# Substitutions in a minibinder against a CMP/dCMP-type deaminase domain

The surface that this binder covered, on a CMP/dCMP-type deaminase domain-containing protein, consisted mostly of loops, with short stretches of helix alongside. It mixed exposed phenylalanines and leucines with charged side chains and backbone groups available for hydrogen bonding.

Target sequence: MDSPESQDHKTSMQHALELAKKSPPKPTNFRVGAILVRLEDGHISAEGYTLELPGNTHAEECCLLKLAEEHSTTEEGLEAVMKSPHALYTTVEPCFKRLSGKLPCVERVLRQRSWIKKVYVGVLEPETFVGKNPGRQLLEEGGVEVHYVPGFEEEILAVAAAGHTS

Starting binder, a helical minibinder of 76 residues: MKKLTNKEIIDKLFEKYGINLEALKIVFREYLKDRGINLEEMTFKEAEKVHLLFALAIGFDEESYEVMKEKDKKLQ

Folding the sequences together gives this model.
Amino acid sequence: MDSPESQDHKTSMQHALELAKKSPPKPTNFRVGAILVRLEDGHISAEGYTLELPGNTHAEECCLLKLAEEHSTTEEGLEAVMKSPHALYTTVEPCFKRLSGKLPCVERVLRQRSWIKKVYVGVLEPETFVGKNPGRQLLEEGGVEVHYVPGFEEEILAVAAAGHTS
Amino acid sequence: MKKLTNKEIIDKLFEKYGINLEALKIVFREYLKDRGINLEEMTFKEAEKVHLLFALAIGFDEESYEVMKEKDKKLQ
Repeated sequence: MDSPESQDHKTSMQHALELAKKSPPKPTNFRVGAILVRLEDGHISAEGYTLELPGNTHAEECCLLKLAEEHSTTEEGLEAVMKSPHALYTTVEPCFKRLSGKLPCVERVLRQRSWIKKVYVGVLEPETFVGKNPGRQLLEEGGVEVHYVPGFEEEILAVAAAGHTS
Repeated sequence: MKKLTNKEIIDKLFEKYGINLEALKIVFREYLKDRGINLEEMTFKEAEKVHLLFALAIGFDEESYEVMKEKDKKLQ
């Protein structure tokens, strides 16, 4: 029998997946969904999905930008106002690199590590890959726990890649 | 049994998924090397998943595509 905490993680990941389905399918983007959940009571403080906001935005980025706007501050200012620990649920691992040179989502999350304490992902690079997973390593070295929520991988990947052609 | 080389597998992946840029294949080869991945030791379906994980890890998006397109022109 699954614990209530385990069922809560699956409910939150399903929510993020439904947000990913709102992202417009495009051959140059992947459809990702994310939510920020307050650990104390399970309140959803922000929701986001790829391309929700203008400027070629990623799901985690949309969560942070919308939350900052809600608090009348900037993304950089969120650490001063966000006092309660949160978890980020995202359908895939935050990117560790953006070839455009823009700030990758791993770094965006690390800049919020005073209040984003945990990241839950529905797709994770296997531990059996030889060598480094630089994104996950950076998060964990920064004190941000990374956790896997099983059961969603196939659907997440299908949704993410829906805009690509053969 | 005919066995595809890493290069052939990479070419097939990038053709199938419509992001057929030589400059991006270079980045993908670096990703494979960093993780010790040999595409010749897996099924093509497994290689498709590796390619997708790569694209997600680098946050591939329209701006990334445009940057890589410009780099690809210099290779031609």

Every structure and outcome here came from a prediction model, and nothing was measured experimentally. Each variant was built on and compared with the template, the best design up to that point. Substituted residues always belong to the binder, and the partners they contact belong to the target.

## Ala57 to Gln

Ala57, in the binder's third helix, lay against the target's Phe96 and shared a backbone hydrogen bond with it. Glutamine here was predicted to strengthen binding, and the variant became the template.

Gln57 kept those contacts, hydrogen-bonded to Glu93 and Glu125, and added a backbone bond to Lys97, although the binder's Tyr31 lost its bond to Glu125. A long, neutral amide probably suits this site because it can reach the carboxylates and donate hydrogen bonds to them.

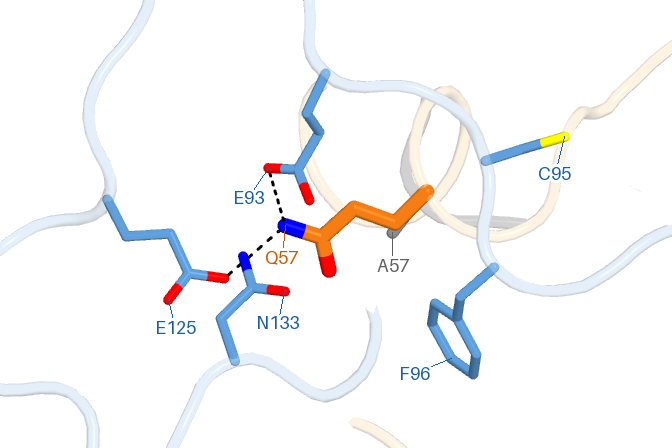
Ala57 to Gln near Glu93, Phe96 and Glu125, with the old side chain gray, the new one orange and target residues blue. Throughout, dashed lines are the polar contacts of just the one model drawn; the text goes by what most predictions agree on, which may be fewer bonds.

## Leu52 to Phe and Asp61 to Asn

Leu52 rested on the target's Phe30, Leu157 and Ala161. Asp61, in a loop, hydrogen-bonded to Asn56 and His58 and formed a salt bridge with Arg98. Together, the substitutions were predicted to weaken binding.

Phe52 no longer reached Ala161, and Asn61 held only the backbone of Asn56. Removing the charge that paired with Arg98 was a plausible cause, though the bulkier ring may also have contributed.

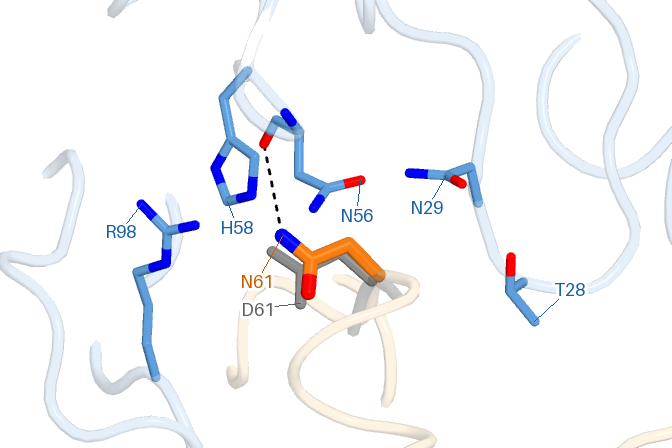
Asp61 to Asn, with the target's Asn56, His58 and Arg98.

## Gln57 to His and Asp61 to Asn

This variant replaced Gln57, which linked the target's Glu93 and Glu125, along with Asp61, the partner of Arg98. Predicted binding weakened.

His57 bonded to Glu93 but not Glu125, and Asn61 again lost Arg98 and His58. Other binder residues picked up those two partners, apparently without compensating. The shared asparagine cast suspicion on neutralizing position 61, but it was never tried alone.

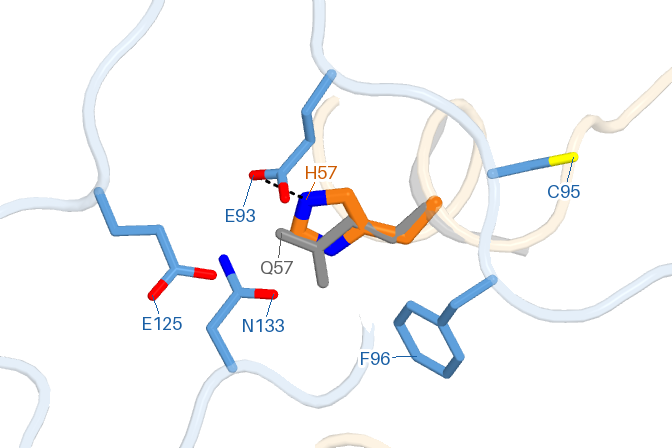
Gln57 to His, with the target's Glu93, Phe96 and Glu125.

## Ile37 to Val and Glu63 to Asp

Ile37 touched the target's Phe129 from a loop, while Glu63, in the fourth helix, lay against Asn56 and formed a salt bridge with Lys102. Shortening both was predicted to strengthen binding, and this variant became the template.

Val37 retained Phe129, and Asp63 kept the salt bridge while gaining a hydrogen bond to Asn56. The binder's Ile19 also settled against Phe30 and His164. The shorter acid may have fitted its polar neighbours better, but the credit belonged to the pair.

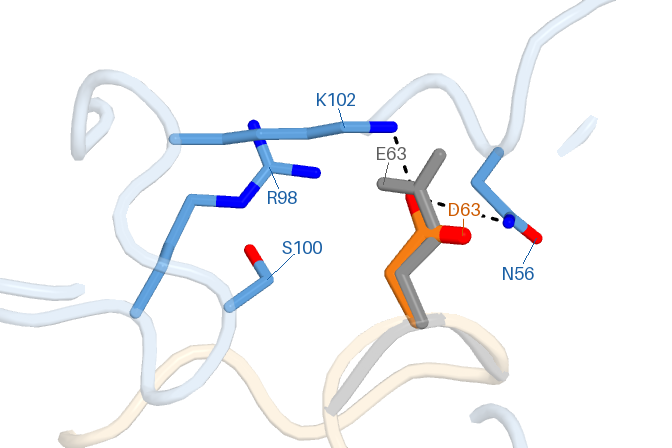
Glu63 to Asp, with the target's Asn56 and Lys102.

## Arg35 to Tyr and Met68 to Tyr

Arg35 formed a salt bridge with the target's Glu125, leaned on Phe129 and hydrogen-bonded to the backbone of Val130 and Gly131. Met68 touched Leu99. With tyrosine at both positions, binding was predicted to weaken.

Tyr68 still met Leu99. Tyr35 lay against Phe129, Lys132 and Pro134 but made none of arginine's polar contacts, and the binder's Gln57 lost Glu125 too. Ring contacts were probably a poor exchange for that network.

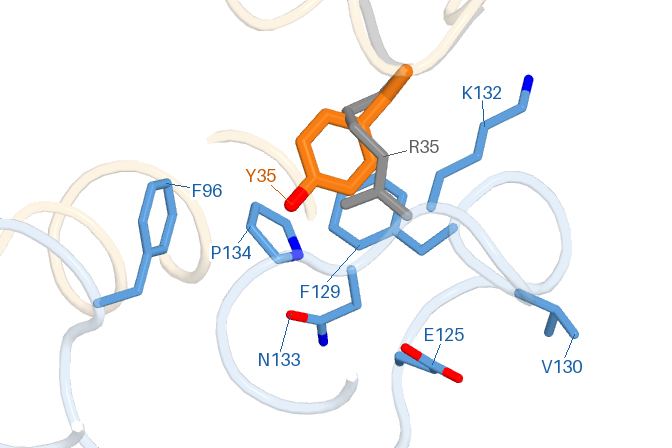
Arg35 to Tyr, with the target's Glu125, Phe129, Val130 and Pro134.

## Lys49 to Arg and Gln57 to Tyr

Lys49 paired with the target's Glu153, touched Leu157 and hydrogen-bonded to the Leu124 backbone, while Gln57 bonded to Glu93 and Glu125. The model predicted weaker binding for this variant.

Arg49 preserved the salt bridge but lost Leu124. Tyr57 reached Pro134 and gave up both glutamates. Either loss could have mattered, suggesting that these sites depend on how hydrogen-bond donors are placed.

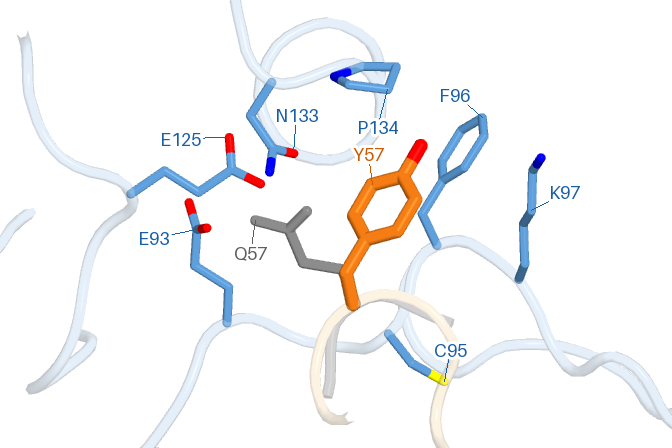
Gln57 to Tyr, with the target's Glu93, Phe96, Glu125 and Pro134.

## Ile58 to Tyr and Val67 to Ile

Ile58 sat against the target's Leu99, and Val67 only grazed Leu99 and Ser100. Enlarging both left predicted binding essentially unchanged, so the template stayed.

Tyr58 spread across Phe96, Lys97 and Leu99, and Ile67 met Ser100. This edge evidently had room for larger side chains, but the added contact brought no clear benefit.

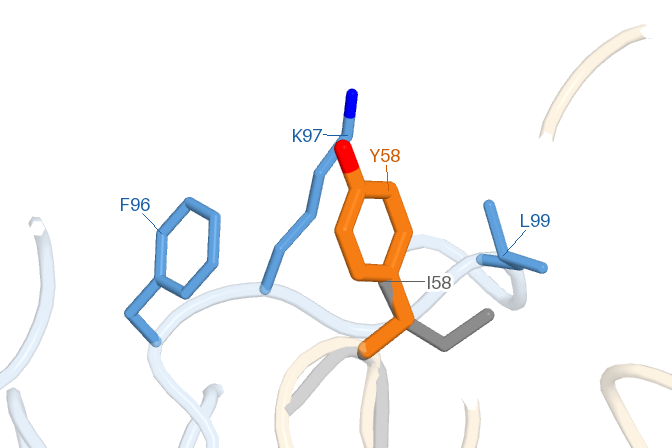
Ile58 to Tyr, with the target's Phe96, Lys97 and Leu99.

## Gln57 to Glu and Glu62 to Arg

Gln57 bonded to the target's Glu93 and Glu125, and Glu62 lay against Thr28, sharing a backbone hydrogen bond with it. These charge changes were predicted to weaken binding greatly.

Both new residues kept only backbone bonds, and the binder's Arg35 lost its salt bridge to Glu125. Although glutamate resembles glutamine in shape, it cannot ordinarily donate hydrogen bonds and was probably repelled by the target's acids. Arg62 may have added to the damage.

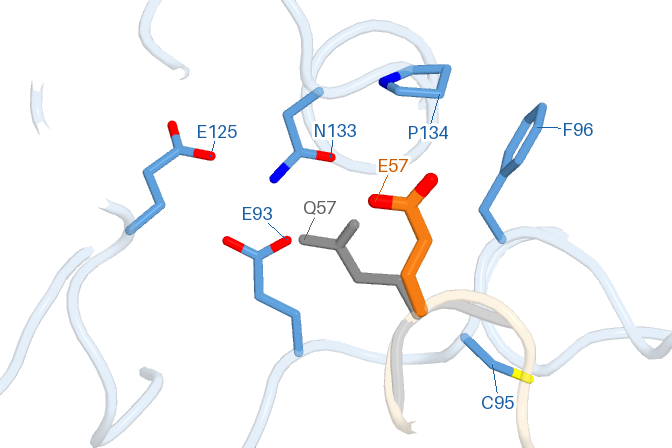
Gln57 to Glu, with the target's Glu93, Phe96 and Glu125.

## Leu52 to Ala and Phe60 to Trp

Leu52 covered the hydrophobic patch around the target's Phe30 and Leu157, and Phe60 lay on Thr28 and Phe30. A large loss of binding was predicted.

Ala52 scarcely reached the patch, whereas Trp60 kept the same partners as phenylalanine. The binder's Ile19 also left Phe30 and His164. A cavity at position 52 seemed likely, though crowding by tryptophan could not be excluded.

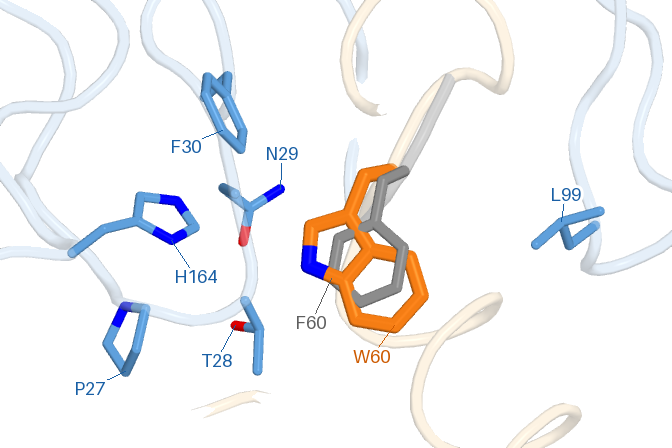
Phe60 to Trp, with the target's Thr28, Phe30 and His164.

## Lys16 to Leu and Gln57 to Ala

Lys16, in the first helix, brushed the target's His164 and Thr165. Its substitution came with a return to alanine at position 57, where glutamine held Glu93 and Glu125. The combination was predicted to weaken binding.

Leu16 remained marginal, and Ala57 contacted only Phe96. This mirrored the earlier gain from glutamine, making the missing hydrogen bonds the likelier cause.

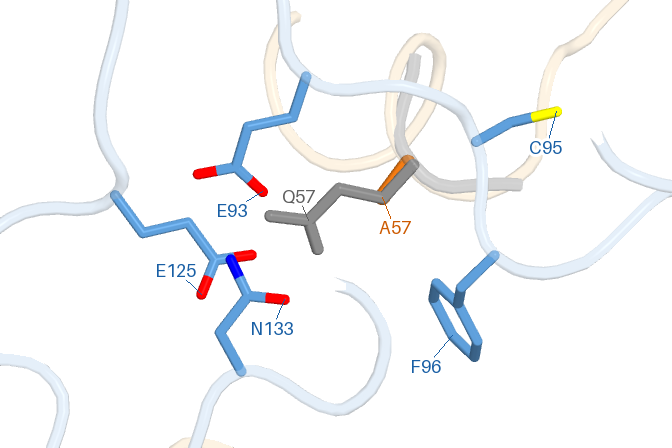
Gln57 to Ala, with the target's Glu93, Phe96 and Glu125.

## Asp34 to Gly and His51 to Phe

Asp34 made only glancing contact with the target's Val130, and His51 had no consistent partner on the target. This pair was predicted to strengthen binding and was carried into the template.

Neither new residue gained a contact, and the backbone bond between the binder's Gly59 and the target's Lys97 disappeared. The contacts therefore did not explain the gain, which may have arisen within the binder's own fold.

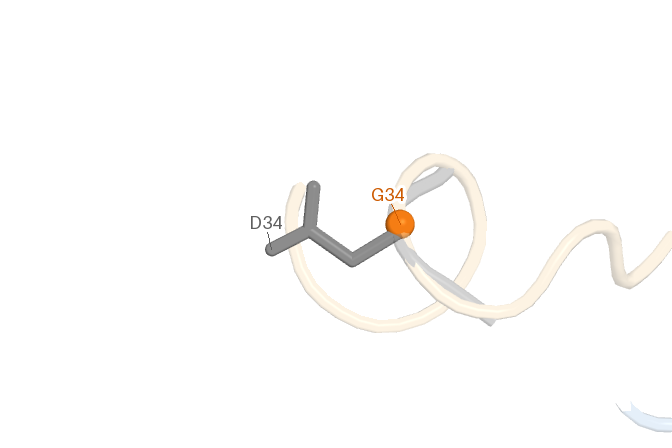
Asp34 to Gly, with no target residue close enough to be drawn.

## Glu62 to Asp

Glu62 rested against the target's Thr28 and shared a backbone bond with it. Aspartate made no appreciable difference to predicted binding and was not kept.

Asp62 preserved the backbone bond and traded side-chain packing for another hydrogen bond to Thr28, apparently an even exchange.

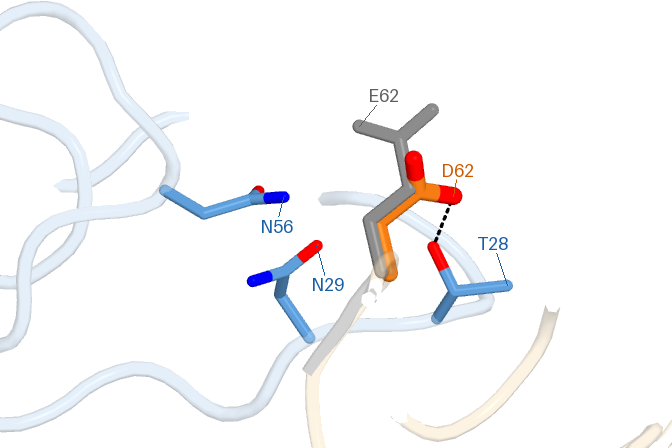
Glu62 to Asp, with the target's Thr28, Asn29 and Asn56.

## Glu62 to His and Asp63 to Leu

Glu62 contacted the target's Thr28, while Asp63 bonded to Asn56 and paired with Lys102. Replacing both acids was predicted to weaken binding.

His62 hydrogen-bonded to Thr28, much as aspartate had. Leu63 touched Asn56, Ser100 and Lys102 but could form neither the hydrogen bond nor the salt bridge, and the binder's Gln57 lost Glu93. A hydrophobic side chain was probably ill suited to the polar surroundings of position 63.

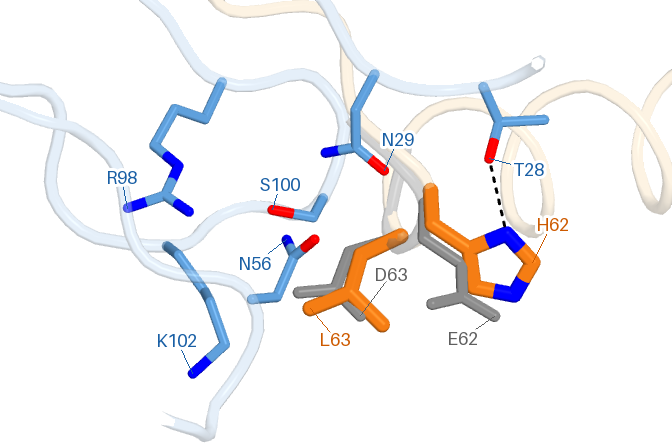
Glu62 to His and Asp63 to Leu, with the target's Thr28, Asn56, Ser100 and Lys102.

## Gly36 to Ala and Ile58 to Val

Gly36 skimmed the target's Val130, and Ile58 touched Leu99. Predicted binding stayed about level, and the template was retained.

Ala36 made firmer contact with Val130, while Val58 kept Leu99 and added a backbone bond to it. As with tyrosine earlier, position 58 seemed tolerant of size so long as it still met Leu99.

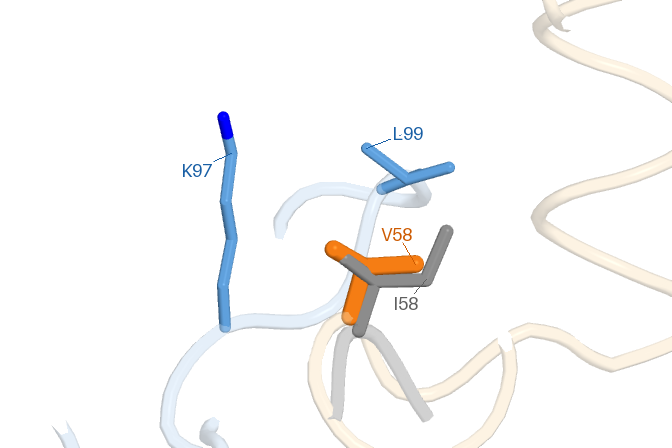
Ile58 to Val, with the target's Lys97 and Leu99.

## Leu24 to Gln and Met68 to Lys

Leu24, in the second helix, lay just within reach of the target's Leu99, which Met68 contacted directly. These polar replacements were predicted to weaken binding sharply.

Gln24 stayed peripheral, Lys68 lost steady contact with the target, and the binder's Phe60 slipped off Thr28. Uncovering Leu99 probably contributed, and the loss of hydrophobic side chains may also have disturbed the binder's core.

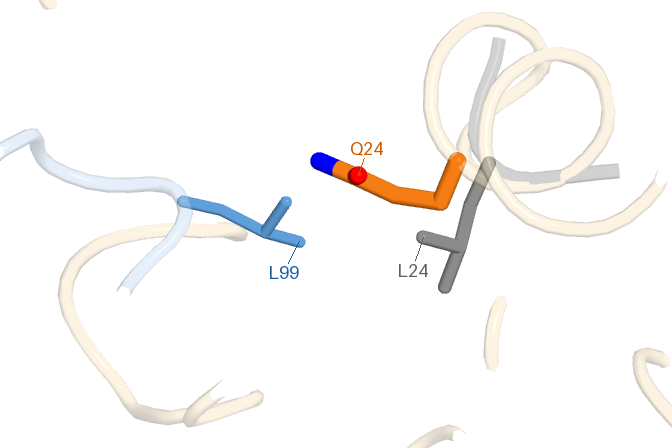
Leu24 to Gln, with the target's Leu99.

## Ala55 to Lys and Phe60 to Leu

Ala55 and Phe60 both met the target's Phe30, and Phe60 also covered Thr28. The prediction for this variant was weaker binding.

Lys55 still touched Phe30, but Leu60 made only faint contacts, and the binder's Tyr17 and Ile19 lost His164. The smaller leucine may have underfilled the site, or lysine may have brought unwelcome bulk and charge to a hydrophobic patch.

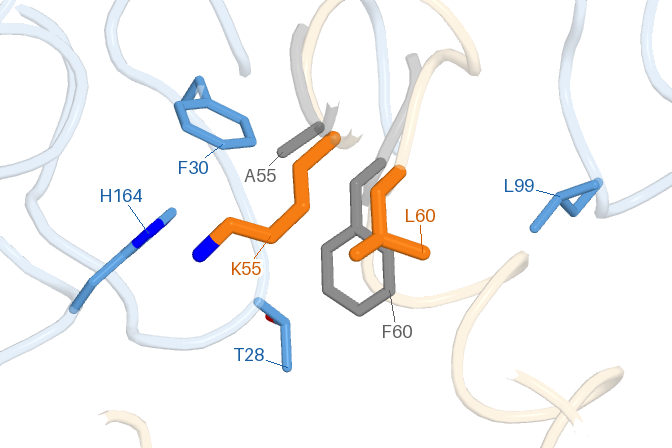
Ala55 to Lys and Phe60 to Leu, with the target's Thr28, Phe30, Leu99 and His164.

## The final design

The best design carried Asp34 to Gly, Ile37 to Val, His51 to Phe, Ala57 to Gln and Glu63 to Asp. It was predicted to bind far more strongly than the starting design, and its interface was modelled with confidence.

Final sequence: MKKLTNKEIIDKLFEKYGINLEALKIVFREYLKGRGVNLEEMTFKEAEKVFLLFALQIGFDEDSYEVMKEKDKKLQ

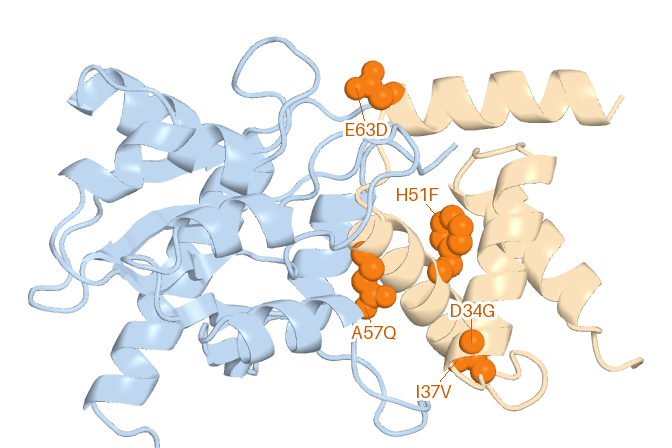
The whole final complex, with the target pale blue, the binder pale orange and side chains that differ from the start as orange spheres.

## What the target wants from a binder

The predictions favored hydrogen-bond donors and positive charge facing the target's acids: binder Gln57 at Glu93 and Glu125, Arg35 at Glu125 and the nearby backbone, and Lys49 at Glu153. Across the interface, they favored the binder's Asp61 and Asp63 opposite the target's Arg98, Lys102 and Asn56. Only glutamine's benefit was isolated, so the other preferences rest on paired substitutions.

Hydrophobic patches on the target were best matched by binder Leu52 and Phe60 around Phe30, Met68 at Leu99, and a branched residue such as Val37 at Phe129. Binder position 58 tolerated different sizes, and position 62 accepted either acid.

The predictions argued against placing an acid at binder position 57, removing the charges at 35, 61 or 63, shrinking 52 or 60, and making 24 and 68 polar together.